Client: What surface does this nanobody cover on its target, the acyl carrier protein from Barnesiella?

The target: MEENRFVQLVAGMLYRTDRDSVTPETRYKGLKEWNFLFEVSLAMMLEEEYHVEVTPEDFSSTGTLDELFRRVCAPRLVNKD

The starting binder: DVQLVESGGGLVQPGGSLRLSCAASGFAFGSMAMGWFRQAPGKEREFIGAIMKGSTNPYYAVSEKGRFTISRDNSKNTLYLQMNSLRPEDTAVYYCAALELRKFGQSYRLNLYWGQGTLVTVSS

Structure prediction before any mutation:
């Protein structure tokens, strides 16, 4: 539920990739849009939407959108269990 | 109008230090992420680092080796780049940028605003 919103927010940043092709299993650093500006934009979006501090280590330590969500966004969702 | 004016560039000896300033106007200073880029002759513009809107810590490019420090003074609407242990390879035009993430429905678009650049030359 919450992860689907996260995936759609990331999909909303795409202009060269079909948004419907994006899933939690997507390896986001392999997207056509991926570069350092996209990385910064993603960090800015996550701070805006989830009020978290994002670091370069968050991206270097994750490969899929699911992994990124769990590392950065899921700790802000107090009712996970 | 967003306006960014870099200053502080110049000629410096290898091993020296230099502090660049970026005076910002035309927007609420804390409403955007702000960062530094550089462009050496014949090369593409390279990201150095940025301070995010809600962050107290700078976000540095992975390639950054810890010789540069980015800081922000919201009371003066100014972004700084402290460069230490300068090398001839650091010779470039250094640009300040403001980064605005805009939401259009369910889409995000990054807008960049650039300063004019300030030249740093590291040479004996």
């Amino acid at each position: 539920m919450e992860e689907n919103r996260f995936v759609q927010l990331v999909a909303g940043m795409l202009y060269r990739t079909d948004r419907d092709s994006v899933t939690p299993e997507t390896r986001y650093k392999g997207l056509k849009e991926w570069n350092f500006l996209f990385e910064v934009s993603l960090a800015m979006m996550l701070e805006e939407e989830y009020h978290v501090e994002v670091t370069p280590e968050d991206f270097s330590s994750t490969g899929t959108l699911d992994e990124l969500f769990r590392r950065v966004c899921a700790p802000r969702l107090v009712n996970k269990d | 109008d967003v306006q960014l004016v870099e200053s502080g560039g110049g000629l410096v000896q290898p091993g020296g230090s230099l502090r660049l300033s970026c005076a910002a106007s035309g927007f609420a200073f804390g409403s955007m992420a702000m960062g530094w880029f550089r462009q050496a002759p014949g090369k593409e513009r390279e990201f150095i680092g940025a301070i995010m809107k809600g962050s107290t810590n700078p976000y540095y490019a992975v390639s950054e080796k810890g010789r540069f420090t980015i800081s922000r003074d919201n009371s003066k609407n100014t972004l700084y780049l402290q460069m230490n242990s300068l090398r001839p390879e650091d010779t470039a035009v250094y640009y300040c940028a403001a980064l605005e993430l805009r939401k259009f429905g369910q889409s995000y678009r990054l807008n960049l605003y650039w300063g004019q650049g300030t030249l740093v030359t590291v040479s004996s």

Consultant: It covers a mostly helical surface, with a hydrophobic patch of target F36, L37, V40, M44 and M45 bordered by the acidic E47, E48, E49 and E53. The binder's CDR3 also reaches the target stretch from G12 to R19. Numbering runs sequentially along each chain, not by an antibody scheme. Every structure and outcome here is computed, not measured.

Client: True or false: L101→I/Q106→L makes the nanobody a weaker binder.

Consultant: False; predicted binding barely shifts. Isoleucine keeps leucine's hydrophobic contact with target M44 and M45 but loses S41. Binder Q106 only grazes target G12 and R19, whereas leucine there rests against target L9. The starting design remains the parent, the one each round builds on.

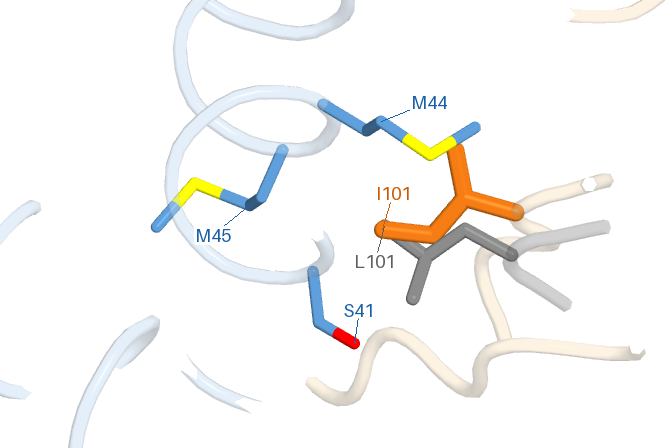
L101→I beside target S41, M44 and M45, with the old side chain gray, the new one orange and target residues blue. In every panel, a dashed line is a polar contact in that particular model; the text goes by what most predictions agree on, which may be fewer bonds.

Client: After S107→R, does the binder hold the target more or less avidly?

Consultant: More avidly, the prediction says. The CDR3 serine hydrogen-bonds to target R19. Arginine instead hydrogen-bonds to the backbone of target G12 and L14 and lies against G12, Y15 and R19. Its reach and hydrogen-bond donors probably outweigh the nearby positive charge of R19. This becomes the parent.

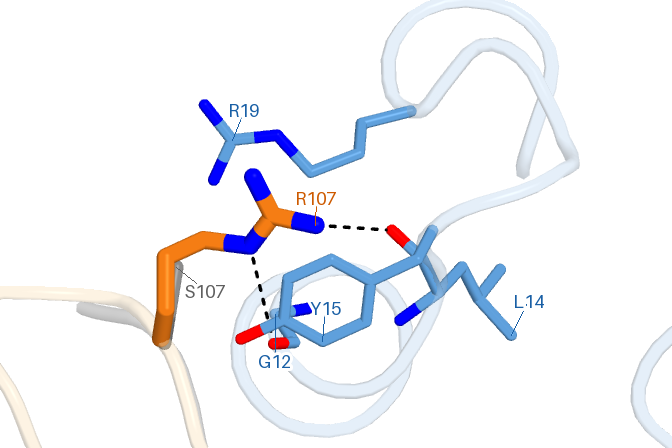
S107→R with target G12, L14, Y15 and R19.

Client: Does R107→A/Y108→G reduce affinity?

Consultant: Yes, predicted affinity decreases. Alanine loses arginine's hydrogen bonds. Binder Y108 nestles against target L9, M13 and M45, hydrogen-bonds to E49, and bonds through its backbone to G12 and Y15; glycine merely brushes G12. Either loss could be responsible.

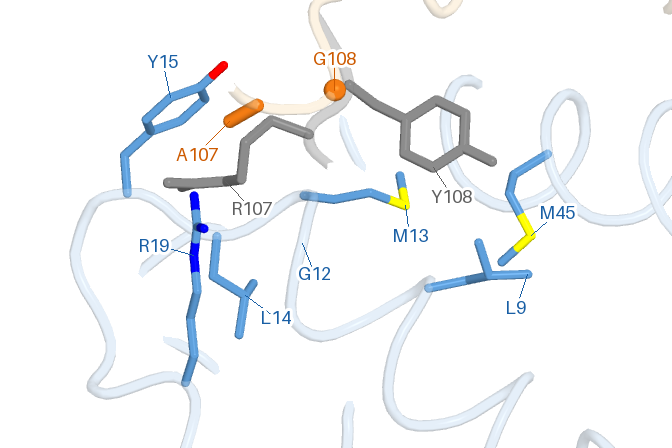
R107→A/Y108→G with target G12, M13, Y15, R19 and M45.

Client: Does L101→E/Y108→R retain, exceed or fall short of the parent's binding?

Consultant: It is predicted to fall short. Glutamate gives up leucine's contact with target M44 and M45 and sits near the like-charged E48. Arginine keeps tyrosine's contact with target M13 and M45 and forms a salt bridge with E49, but loses L9 and Y15. The glutamate looks the likelier cause, though this round cannot separate them.

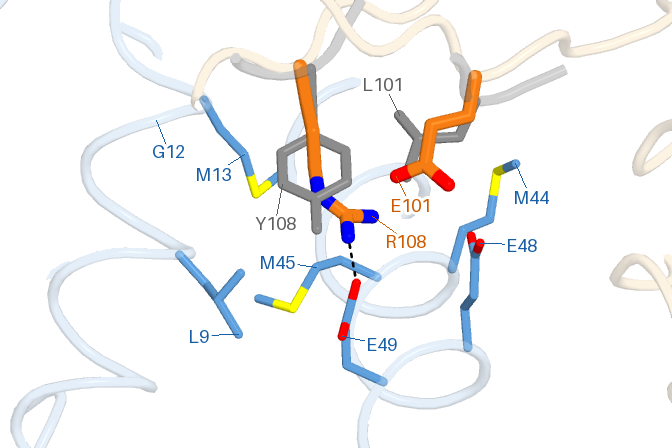
L101→E/Y108→R with target M13, M44, M45, E48 and E49.

Client: True or false: M52→G/Y108→G weakens binding.

Consultant: True, modelled binding weakens. Binder M52, in CDR2, leans on target V40 and E47, while glycine hardly reaches M44. The contacts of binder Y108 all but vanish too. The pose shifts, and binder A33 and L99 leave target M44. Lost bulk and added flexibility may both contribute.

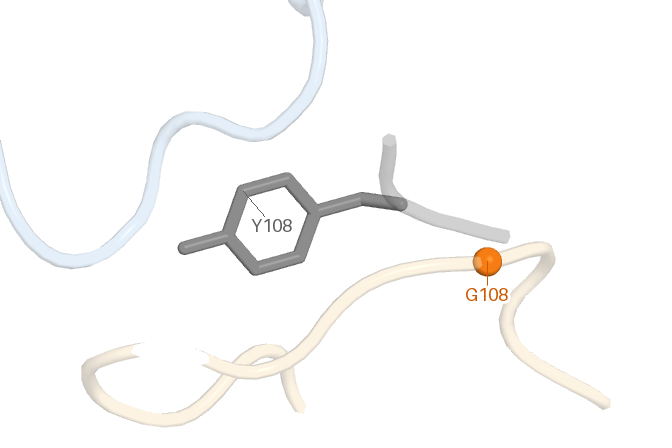
Y108→G, with the old binder laid onto the new pose.

Client: With S55→E/R109→L, is binding more or less avid?

Consultant: Apparently neither; computed binding looks unchanged. In CDR2, serine's hydrogen bond to target E53 gives way to a negative charge near E47 and E53. That looks unfavorable, and the contacts don't explain why it is tolerated. Binder position 109 only skims target Y15 either way. The parent stays.

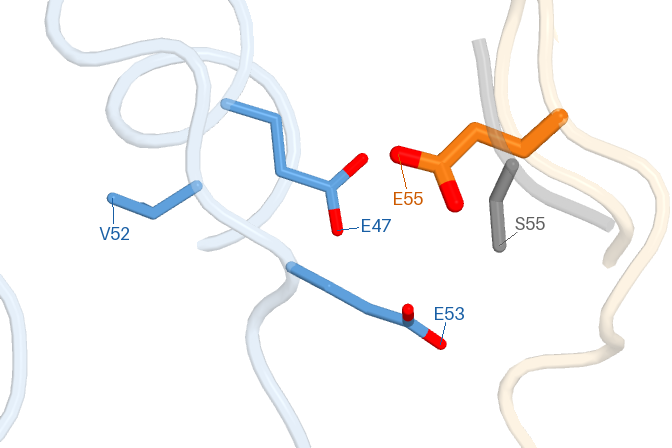
S55→E with target E47, V52 and E53.

Client: Does R107→P/Y108→V lower affinity?

Consultant: Yes, affinity is expected to drop. Proline touches target M13 and Y15 but cannot donate arginine's hydrogen bonds. Valine keeps the backbone bond to target G12 and contact with M13, but loses tyrosine's links to L9, Y15, M45 and E49.

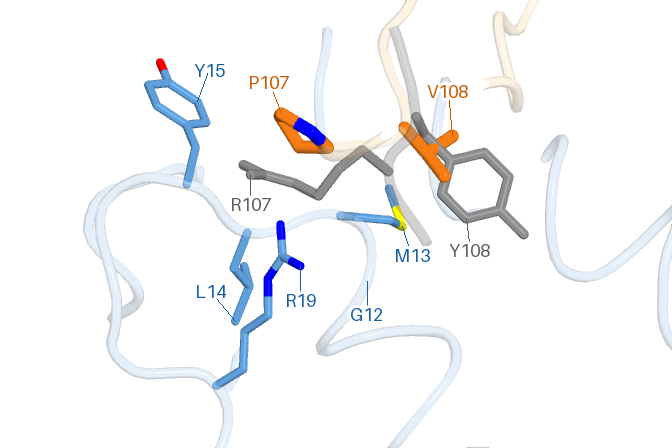
R107→P/Y108→V with target G12, M13, L14, Y15 and R19, the old binder laid onto the new pose.

Client: Does Y108→A/R109→Q match, exceed or trail the parent's binding?

Consultant: It matches it in the prediction, so the parent stays. Alanine loses the ring's packing and its bond to target E49, yet keeps the backbone bonds to G12 and Y15. Glutamine settles more closely on target Y15 than arginine does. This suggests that the backbone at binder 108 matters more than the ring.

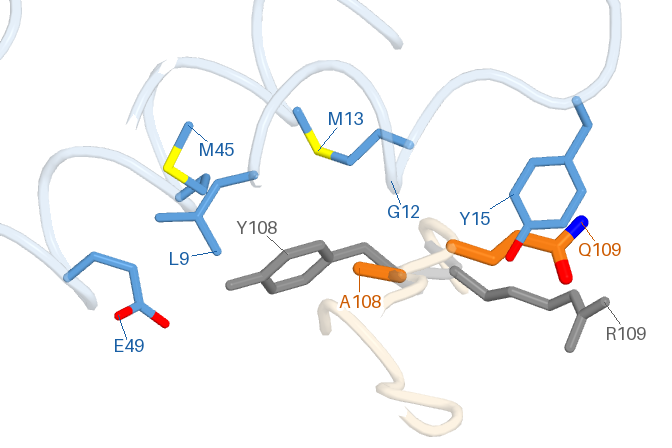
Y108→A/R109→Q with target G12, M13, Y15, M45 and E49.

Client: True or false: M32→Y/G54→N makes a weaker binder.

Consultant: False; predicted binding is far stronger, and this becomes the parent. Direct contacts don't explain it. Binder 32, in CDR1, has no steady target contact before or after, and 54, in CDR2, goes from none to grazing target E53. Elsewhere, binder F47, A50 and M52 gain contact with target L37, V40 and A43 respectively, while hydrogen bonds to target E39 and E53 disappear. Perhaps the pair reseats the binder on the hydrophobic patch.

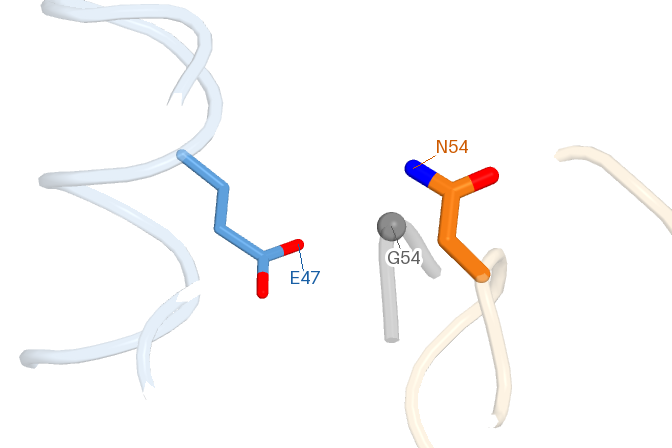
G54→N near target E47, with the old binder laid onto the new pose.

Client: After Y59→L/R109→W, is the target bound more or less avidly?

Consultant: Neither, by the prediction. Binder Y59, in CDR2, spreads across target E39, V40, A43, T55, P56 and F59 and hydrogen-bonds to the V54 backbone. Leucine keeps just V40, P56 and F59, which may be the essential part. Tryptophan touches target Y15 less than arginine now does. Neither mutation is kept.

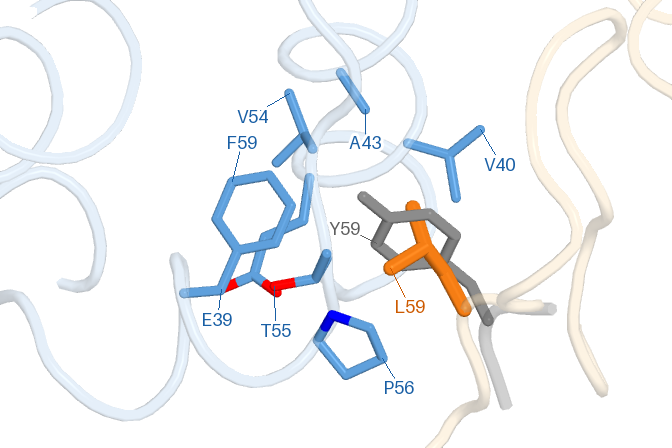
Y59→L with target E39, V40, A43, V54, P56 and F59.

Client: Does K103→R reduce affinity?

Consultant: No, predicted affinity is steady. Both side chains form a salt bridge from CDR3 to target E49, so either positive charge seems to serve. Lysine stays.

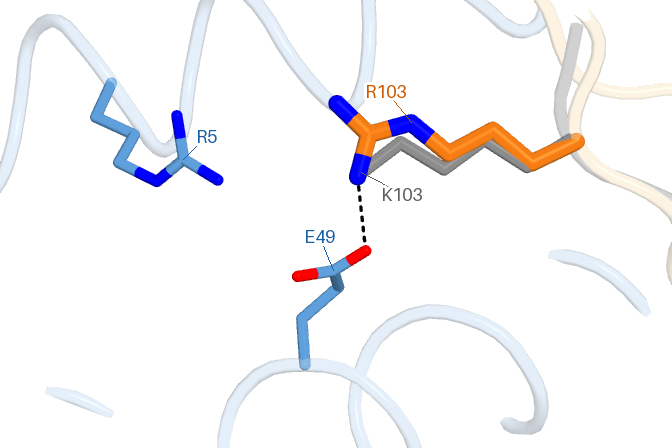
K103→R with target R5 and E49.

Client: Does R107→A/Y108→V retain, exceed or fall short of the parent's binding?

Consultant: Its computed binding falls short. Alanine loses arginine's bond to the target L14 backbone and its packing against Y15 and R19. Valine holds target G12 and M13 but lets go of Y15, M45 and E49. Losing binder R107 again accompanies a decline, though always alongside a mutation at 108.

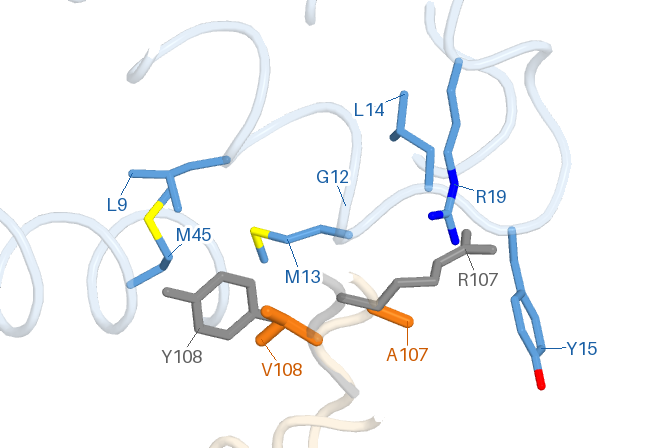
R107→A/Y108→V with target G12, M13, L14, Y15, R19 and M45.

Client: True or false: Y108→L alone weakens binding.

Consultant: False; modelled binding hardly moves. Leucine loses target M45 and E49 but preserves contact with M13 and the backbone bonds to G12 and Y15. The ring appears dispensable, although the parent keeps it.

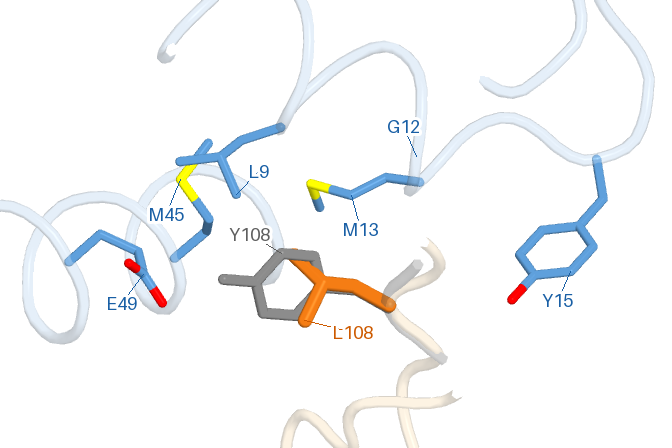
Y108→L with target G12, M13, Y15, M45 and E49.

Client: Does Q106→S/Y108→N bind more or less avidly?

Consultant: Neither, as predicted, and the parent stays. Serine turns glutamine's glancing contact with target R19 into hydrogen bonds. Asparagine sheds tyrosine's side-chain contacts, but the backbone bonds to target G12 and Y15 again survive, which may be enough.

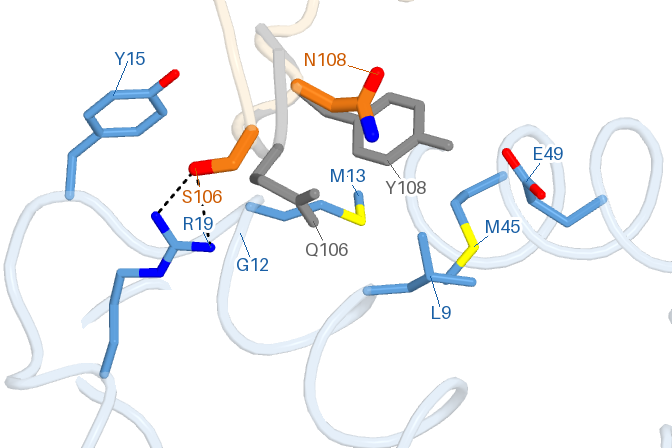
Q106→S/Y108→N with target G12, M13, Y15, R19 and E49.

Client: Does N57→D/L99→H cost affinity?

Consultant: No, expected affinity holds. In CDR2, aspartate rests on target P56 as asparagine does. In CDR3, histidine takes over leucine's contact with target M44, plausibly because a flat ring also suits methionine. Neither is carried forward.

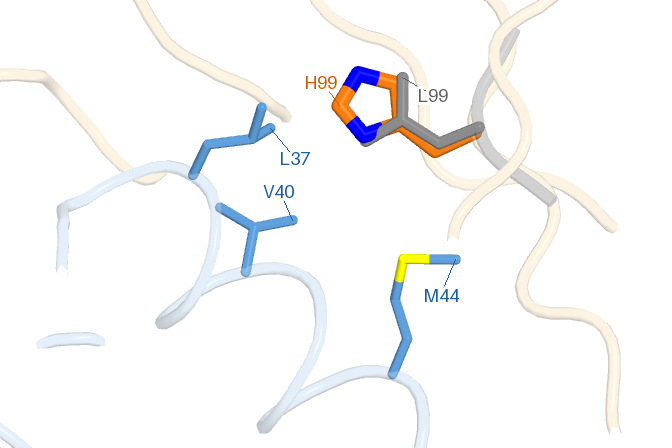
L99→H with target L37, V40 and M44.

Client: How does T56→Q compare with the parent?

Consultant: It retains the parent's predicted binding. Both side chains scarcely reach target E53, so this CDR2 position seems peripheral. Threonine stays.

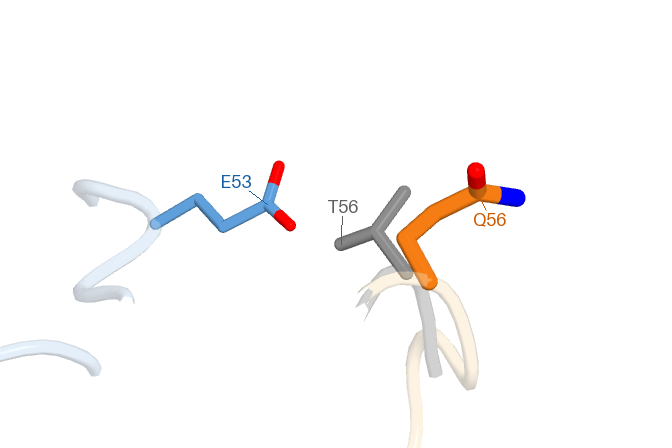
T56→Q with target E53.

Client: True or false: A50→N/E100→V makes a weaker binder.

Consultant: True, it is predicted to be far weaker. Binder A50, in CDR2, fits against target V40, which asparagine hardly contacts. Binder F47 also loses target L37, and binder Y59 loses target V40 and its bond to V54. At binder 100, valine drops glutamate's faint contact with target M44. A larger, polar residue at 50 probably disturbs the hydrophobic fit, but that mutation is not isolated.

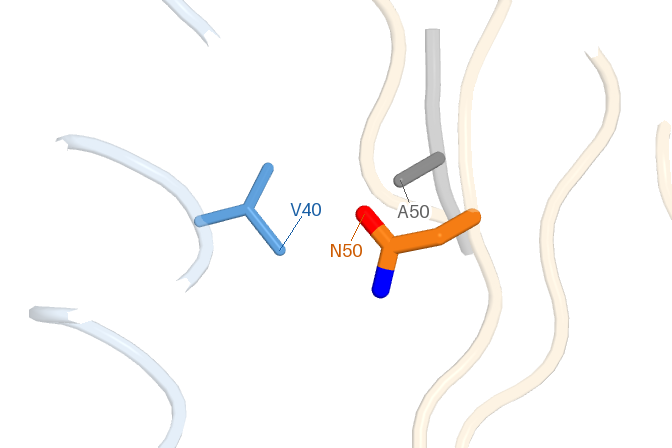
A50→N with target V40.

Client: After L101→Q/Q106→M, is binding more or less avid?

Consultant: Modelled binding looks unchanged, so the parent stays. Glutamine loses leucine's contact with target M45, but keeps M44 and hydrogen-bonds to the S41 backbone, so a neutral polar residue seems acceptable here. Methionine at binder 106 only skirts the target, like the glutamine it replaces.

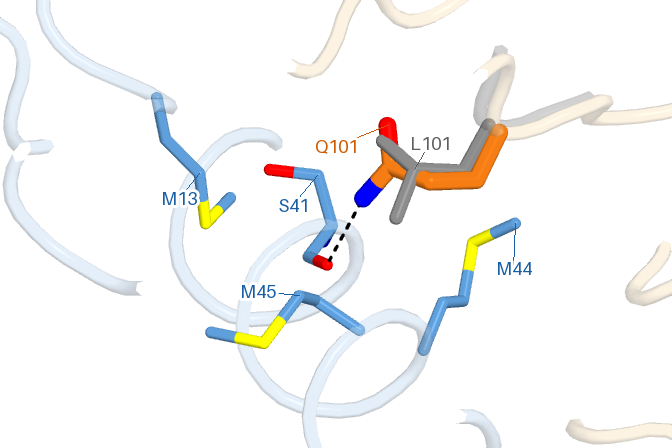
L101→Q with target M13, S41, M44 and M45.

Client: Which design comes out best overall?

Consultant: The one carrying M32→Y/G54→N/S107→R. It has a confidently modelled interface and is predicted to bind far better than the start.

Its sequence: DVQLVESGGGLVQPGGSLRLSCAASGFAFGSYAMGWFRQAPGKEREFIGAIMKNSTNPYYAVSEKGRFTISRDNSKNTLYLQMNSLRPEDTAVYYCAALELRKFGQRYRLNLYWGQGTLVTVSS

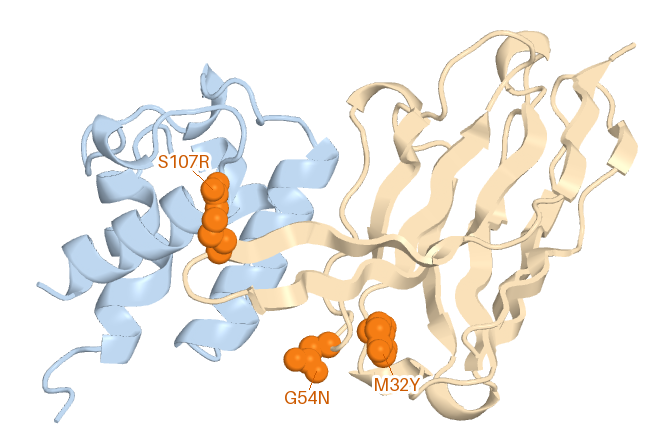
The whole final complex, target pale blue and binder pale orange, with side chains that differ from the start as orange spheres.

Client: What does this target want from a binder?

Consultant: The predictions favor close, largely hydrophobic cover of target F36, L37, V40, A43 and M44, supplied by binder framework F37 and F47 and loop residues A33, A50, M52, Y59, L99, L101 and L110. They favor binder Y32 and N54 as a pair, probably for indirect reasons.

In CDR3, they favor arginine at 107, bonding to the target backbone, and a residue at 108 that keeps its backbone bonds to target G12 and Y15, as tyrosine, leucine, alanine and asparagine do. Lysine or arginine at binder 103 suits target E49.

On the evidence of paired mutations, they caution against a larger polar residue at binder 50, glycine at 52, a negative charge at 101, alanine or proline at 107, and glycine, valine or arginine at 108.